User: What chemical problem does this site on the iron donor protein CyaY pose for a nanobody?

Advisor: The site is mostly strands, with acidic side chains close to nonpolar ones and exposed backbone. A binder has to cover the greasy parts while finding partners for the polar groups it takes out of water. Nothing here is measured: both structures and outcomes are computed predictions.

User: These are the sequences, each numbered straight through rather than by an antibody scheme.

Target: MIESDFLQLTEKTFEEAEAFADANYPNSDSYREGNVLTIELEDGPSVVINRQEAMQEMWLAAPSGGFHFKHDADGSLRCTRDGVLFETYLQRALEGR

Starting nanobody: QVQLVESGGGLVQPGGSLRLSCAASGFTISDAHMYWVRQAPGKGPEWLSHMVAFTGYTKYTDSVKGRFTISRDNAKNTLYLQMNSLKPDDTAVYYCVALGLGGNFGYYWGQGTQVTVSS

In silico complex, binder last:
């Protein structure tokens, strides 16, 4: 993938993650510092999304584990281990799963 | 390598106090989100307190608000939980947990320290 395409797609991914948290977890607080987006749940753990530019990956940390994602040929962002969509993993993490 | 080592647990009478310590190594404690989490037998983990990375802003769950105080000493790279007015329901294993944001990305758990509140 061209580096500029990766950065553009992942910027959109960050924006969509923030929007999802705001819409579905209105008492959450999310903030971005460079390649790191932190979503702080009310009275619970944080979920962190980290853009790994050198590897062209997005990483997600939740109490349940750490997960790595790459874009497939159609531009979908999928877990490197099981092919599940990033959005599904984000939803699970925010639900405490 | 990241390590978190809790200490200061033990047996205490109801109404008593304990101070837990968590010595961190392999990262700078102020650069991570830090938590105290407890797990009582037969229950899921309860996320008690959170010290936000960098700013040090503190948050507490309702069950411990006003009784427990999270703090850190950046010079010693150590997190603390001061626990006052302890109740039998506070009996649990207490874990120090770090959420690393940089080169040590992800969640790291200490081994836990037992707190038992009993007459």
């Amino acid at each position: 993938m061209i580096e500029s395409d990766f950065l553009q797609l992942t910027e959109k991914t960050f924006e969509e993650a923030e929007a999802f948290a705001d819409a579905n977890y209105p008492n959450s607080d999310s903030y971005r510092e460079g390649n790191v987006l932190t979503i702080e749940l009310e009275d619970g753990p944080s979920v962190v999304i980290n853009r790994q530019e050198a590897m062209q990956e997005m990483w997600l940390a939740a109490p349940s584990g750490g997960f790595h994602f790459k874009h497939d040929a159609d531009g979908s962002l999928r877990c490197t281990r099981d092919g599940v969509l990033f959005e599904t993993y984000l939803q699970r993490a925010l639900e405490g799963r | 390598q990241v390590q978190l080592v809790e200490s200061g647990g033990g047996l205490v009478q109801p109404g008593g106090s304990l101070r837990l310590s968590c010595a961190a190594s392999g990262f700078t404690i102020s650069d991570a989100h830090m938590y105290w989490v407890r797990q009582a037998p037969g229950k899921g983990p309860e996320w008690l307190s959170h010290m936000v990375a960098f700013t040090g802003y503190t948050k507490y769950t309702d069950s411990v608000k006003g009784r427990f105080t999270i703090s850190r000493d950046n010079a010693k790279n150590t997190l603390y939980l001061q626990m006052n007015s302890l109740k039998p329901d506070d009996t649990a294993v207490y874990y120090c947990v770090a959420l690393g944001l940089g080169g040590n990305f992800g969640y790291y758990w200490g081994q836990g320290t037992q707190v038992t509140v009993s007459s």

Each mutant is compared with the parent sequence, the best design so far. Would L101->V + Y107->V be expected to raise or lower binding?

Advisor: Lower it, most likely, and by a lot. In the binder's CDR3, L101 rests on target V48, while Y107 hydrogen-bonds to the S46 backbone and lies against A61, A62 and P63. The mutant has no reliable pose. Valine shortens both side chains and removes the hydroxyl, but either edit could be responsible.

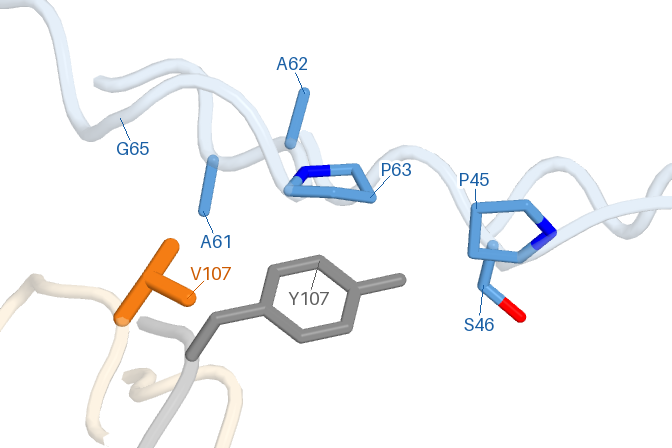
Y107->V near target S46, A61, A62 and P63, with the old side chain gray, the new one orange and target residues blue. Throughout, dashed lines are the polar contacts of just the one model drawn; only those that persist from model to model count as bonds in the text.

User: Will F105->A let the binder engage the target more strongly?

Advisor: No, far less strongly, the prediction says. This CDR3 ring covers target V48, N50, W59, L60 and A61, and with alanine the model cannot place the binder confidently. A methyl group presumably leaves that largely nonpolar patch unfilled.

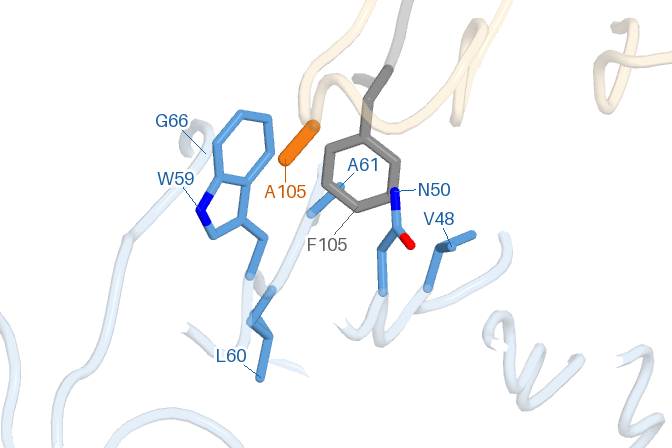
F105->A beside target V48, N50, W59, L60 and A61.

User: Say whether Y35->R + F105->L raises binding.

Advisor: It doesn't; predicted binding falls sharply. Y35, in CDR1, lies on target P45 and hydrogen-bonds to S46, backbone included. Arginine brings a flexible, charged chain there, while leucine removes the flat ring at 105. No dependable pose emerges, and the two effects cannot be separated.

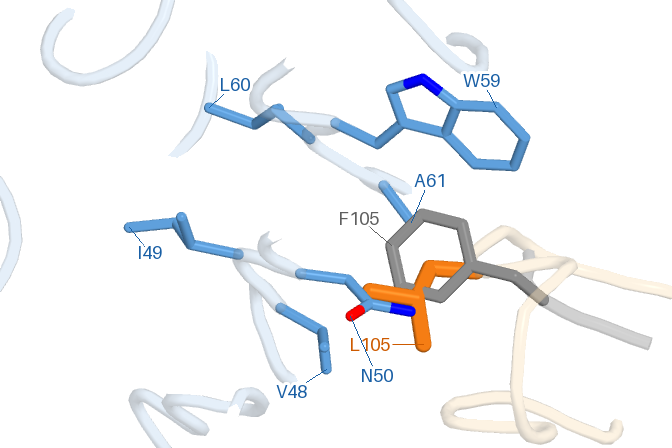
F105->L, laid onto the parent's pose, near target V48, N50 and W59.

User: Does L99->A improve affinity?

Advisor: No, computed affinity drops steeply. L99 in CDR3 sits against target S46 and V48, and the alanine mutant finds no convincing placement. Trimming the leucine probably leaves a gap over the strand.

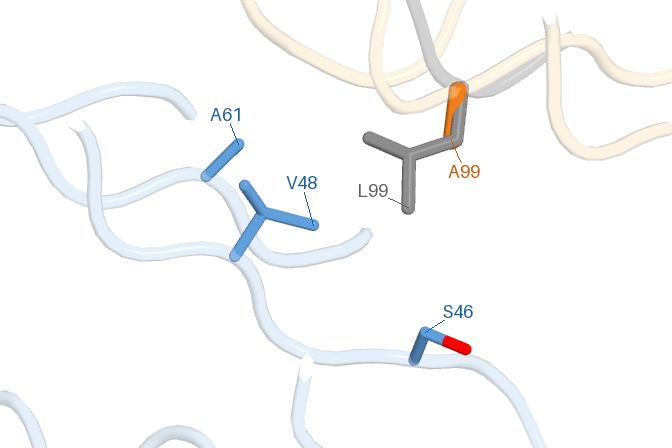
L99->A, laid onto the parent's pose, near target S46, V48 and A61.

User: Label Y35->V + G106->F as gain, loss or neutral.

Advisor: A large predicted loss, with the pose left uncertain. Valine cannot make Y35's side-chain hydrogen bonding to target S46. G106 in CDR3 only grazes target A61, and phenylalanine there adds bulk and restricts the loop. This pair alone cannot assign the blame.

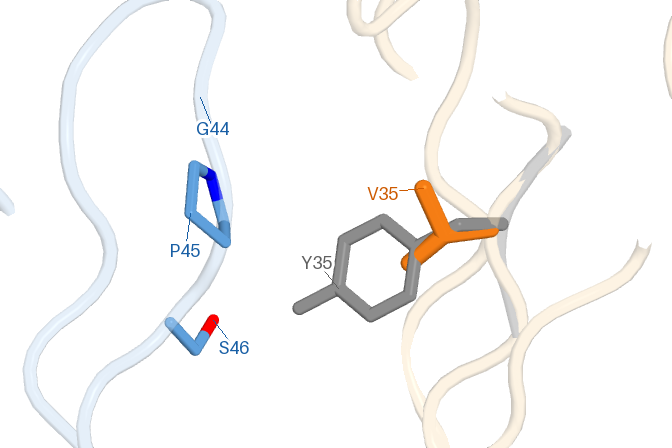
Y35->V, laid onto the parent's pose, near target G44, P45 and S46.

User: Any binding penalty from Y35->V alone?

Advisor: Yes, a heavy predicted penalty, again without a trustworthy pose. This edit is enough by itself, so the previous mutant says little about G106. Tyrosine's reach to target P45 and its hydroxyl for S46 are the likely assets.

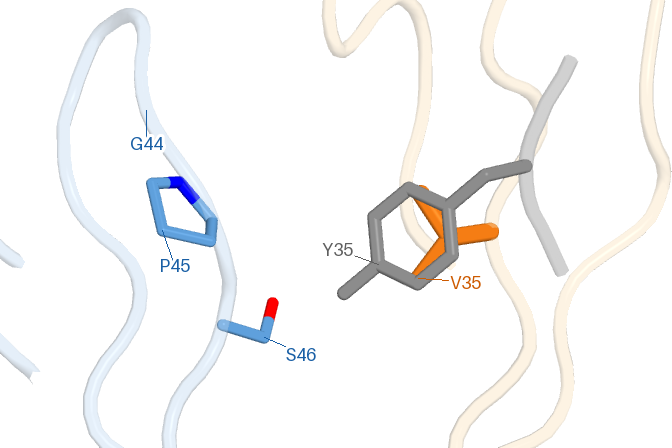
Y35->V beside target G44, P45 and S46.

User: Would F105->V + Y107->T be expected to raise or lower binding?

Advisor: Lower it greatly, most likely. The CDR3 rings that span the target from V48 and W59 to P63 both become short, branched side chains, and no clear binding arrangement remains. Threonine keeps a hydroxyl, though probably too near its own backbone to reach target S46. Neither edit is isolated here.

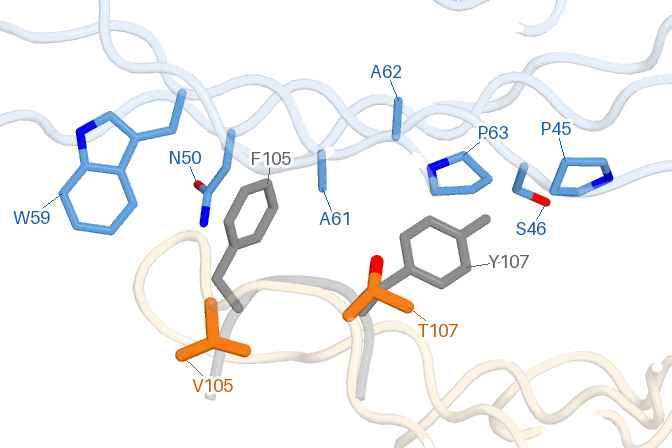
F105->V + Y107->T, laid onto the parent's pose, near target S46, W59, A61 and P63.

User: Will L101->I + Y107->R give stronger engagement?

Advisor: No, much weaker in the model, which settles on no firm pose. Isoleucine moves the branch of the side chain touching target V48. Arginine can donate hydrogen bonds but may fit A61, A62 and P63 less well than tyrosine. Either change could matter.

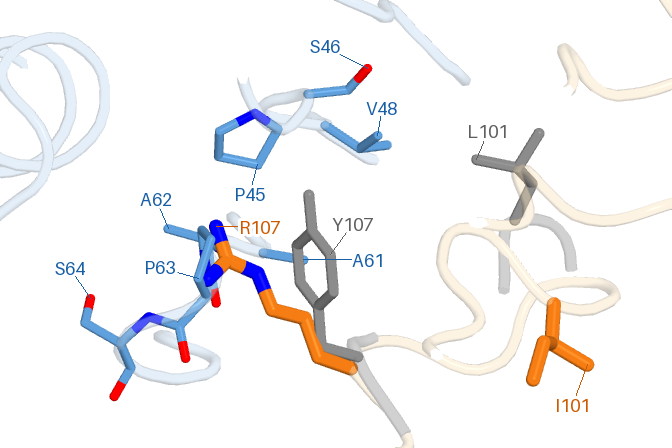
L101->I + Y107->R, laid onto the parent's pose, near target S46, V48 and P63.

User: Say whether V52->N + N104->G raises binding.

Advisor: It does, by a large predicted margin, and this mutant becomes the parent sequence. In CDR2, V52 only brushes target Y31 and E40, whereas N52 hydrogen-bonds to E40. Binder H50 also gains a bond to E40, and F54 settles against target E33. Binder H33 switches its hydrogen bond from Y31 to T38, and W47 leaves P63.

An amide plausibly suits the carboxylate better than valine does. Position 104 in CDR3 has no lasting target contact before or after, but glycine could ease the loop's shape, so the credit belongs to the pair.

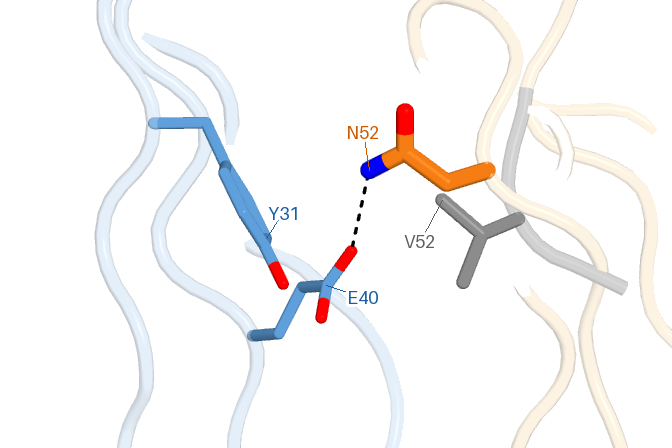
V52->N beside target Y31 and E40.

User: Does N52->I + Y107->K improve affinity?

Advisor: No, predicted affinity drops a long way, and the pose is unresolved. Isoleucine cannot hydrogen-bond to target E40, and lysine lacks the ring that lies on A62 and P63. Both are plausible causes.

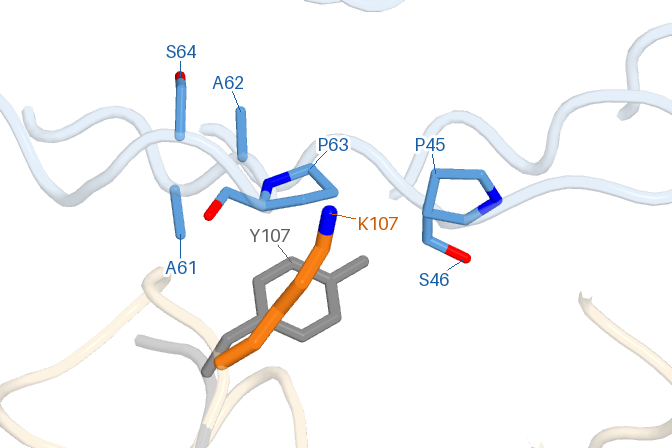
Y107->K, laid onto the parent's pose, near target S46, A62 and P63.

User: Is F105->I a gain, a loss or neutral?

Advisor: A large loss, as modelled. Isoleucine still touches target W59 and A61 but gives up V48, N50 and L60. Binder Y107 picks up P45 without making good the deficit. Being nonpolar seems insufficient at 105 without the ring's breadth.

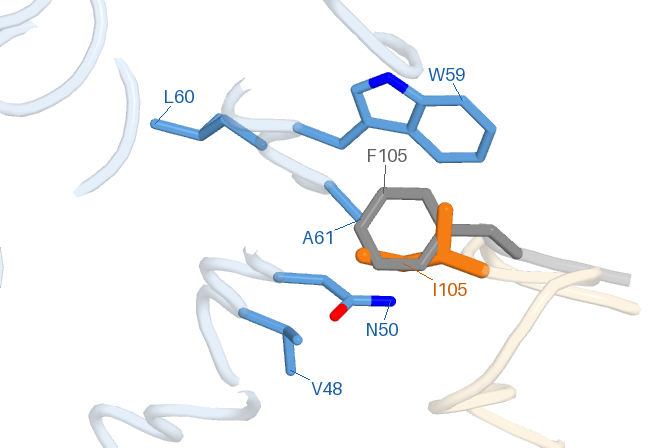
F105->I beside target V48, N50, W59, L60 and A61.

User: Any penalty from N52->R + L99->W?

Advisor: Yes, a severe predicted one, with no credible pose. Arginine could in principle pair with target E40, but it is much longer than the asparagine bonded there. Tryptophan may crowd S46 and V48, where leucine fits. Their separate effects are unknown.

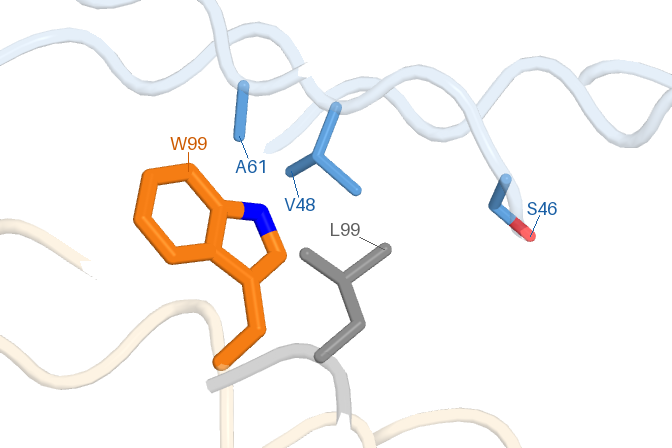
L99->W beside target S46, V48 and A61.

User: Would F105->Y be expected to raise or lower binding?

Advisor: Lower it, most likely, and sharply. The ring is kept, yet the model loses confidence in the pose. The added hydroxyl may lack room or a partner in the patch around target V48, N50 and W59, though no contacts are available to confirm that.

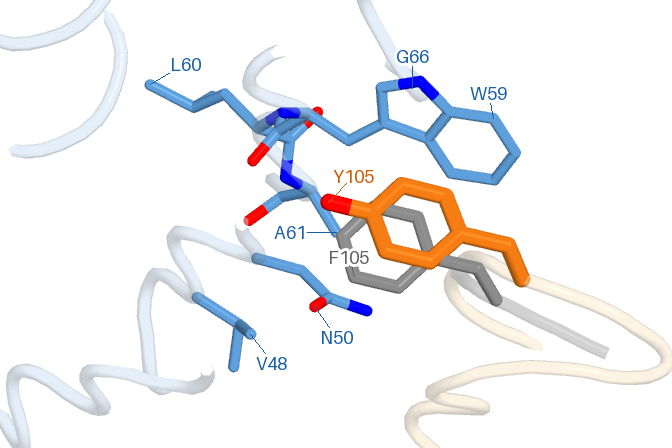
F105->Y beside target V48, N50, W59, L60 and A61.

User: Will H33->N + F105->I make the binder engage more strongly?

Advisor: No, far less strongly by prediction, and its placement is uncertain. H33 in CDR1 both leans on and hydrogen-bonds to target T38; asparagine stays polar but offers less surface. Since F105->I is already costly alone, this reveals little about position 33.

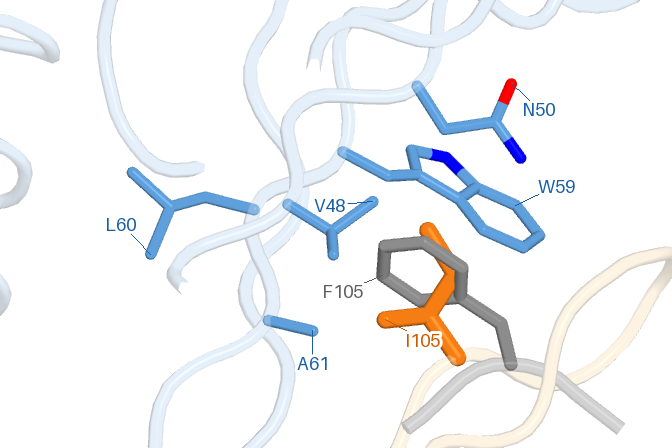
F105->I near target V48, N50, W59 and A61.

User: Say whether H50->R raises binding.

Advisor: It does, a clear predicted gain, and the edit joins the parent sequence. H50 in CDR2 touches and hydrogen-bonds to target E40. Arginine instead bonds to the backbone of L41 and G44, so the likely benefit is a long donor reaching carbonyl oxygens, with no salt bridge of its own to E40.

Binder N52 moves its hydrogen bond from E40 to target Y31, and both N52 and H33 now rest against that ring. Binder Y35 gives up its bond to the S46 backbone.

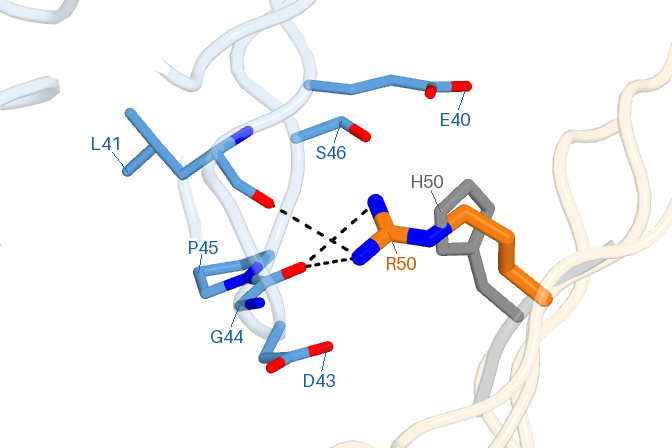
H50->R beside target E40, L41, D43 and G44.

User: Does F105->I improve affinity with R50 in place?

Advisor: No, computed affinity again drops steeply. Isoleucine keeps only target W59 and A61 from the ring's patch. Binder Y107 gains P45, while H33 stops leaning on T38. The change in CDR2 apparently cannot make up for the missing ring.

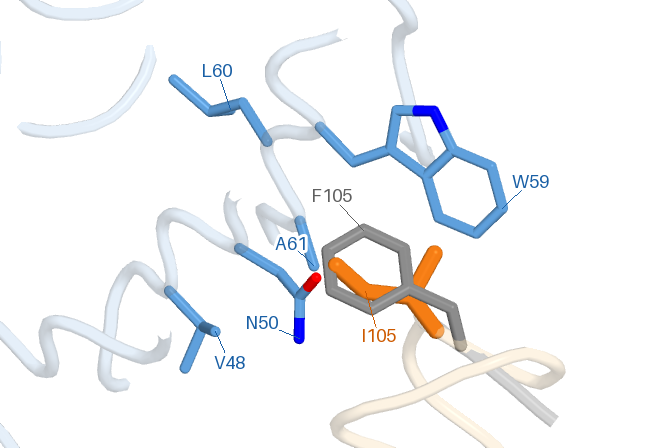
F105->I among target V48, N50, W59, L60 and A61.

User: Label L101->F as gain, loss or neutral.

Advisor: A predicted loss, clear but milder than the others. Position 101 keeps its backbone hydrogen bond to target N50, but its side chain shifts from V48 to V36. Binder F105 also loses V48, suggesting that the bulkier residue disturbs the packing around that valine.

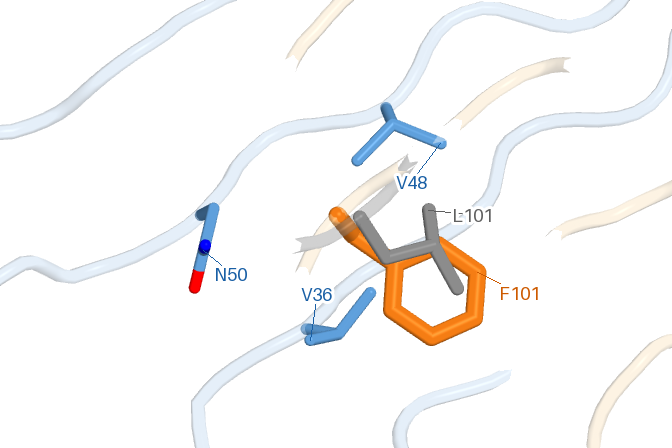
L101->F beside target V36, V48 and N50.

User: Which design comes out best?

Advisor: The one carrying H50->R + V52->N + N104->G. It is predicted to bind far better than the start, with a confidently modelled interface.

Final nanobody: QVQLVESGGGLVQPGGSLRLSCAASGFTISDAHMYWVRQAPGKGPEWLSRMNAFTGYTKYTDSVKGRFTISRDNAKNTLYLQMNSLKPDDTAVYYCVALGLGGGFGYYWGQGTQVTVSS

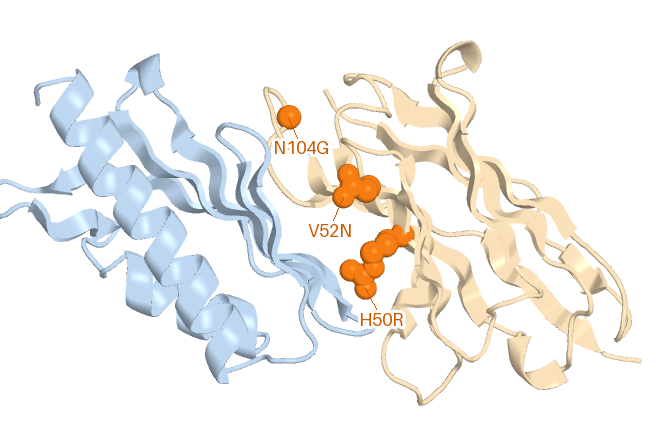
The whole final complex, with the target pale blue, the binder pale orange and side chains that differ from the start as orange spheres.

User: What does this target want from a binder?

Advisor: The predictions favor close-fitting nonpolar side chains around target V48: leucines at binder 99 and 101, and phenylalanine at 105, extending to W59 and A61. They also favor tyrosine at 35, bonding to target S46. Y107 links the S46 backbone with A62 and P63, although it is never edited alone.

On the polar side, they favor arginine at 50 for the L41 and G44 backbone, and asparagine at 52 by target Y31, supported only together with glycine at 104. Binder H33 on Y31 and T38, F54 on E33 and V36, and K59 salt-bridged to D29 and E40 add to the modelled interface, with their individual worth untested.

The edits to avoid, on these predictions, are those that shrink 35 or 99, put a ring at 101, or replace F105, even with something as similar as tyrosine.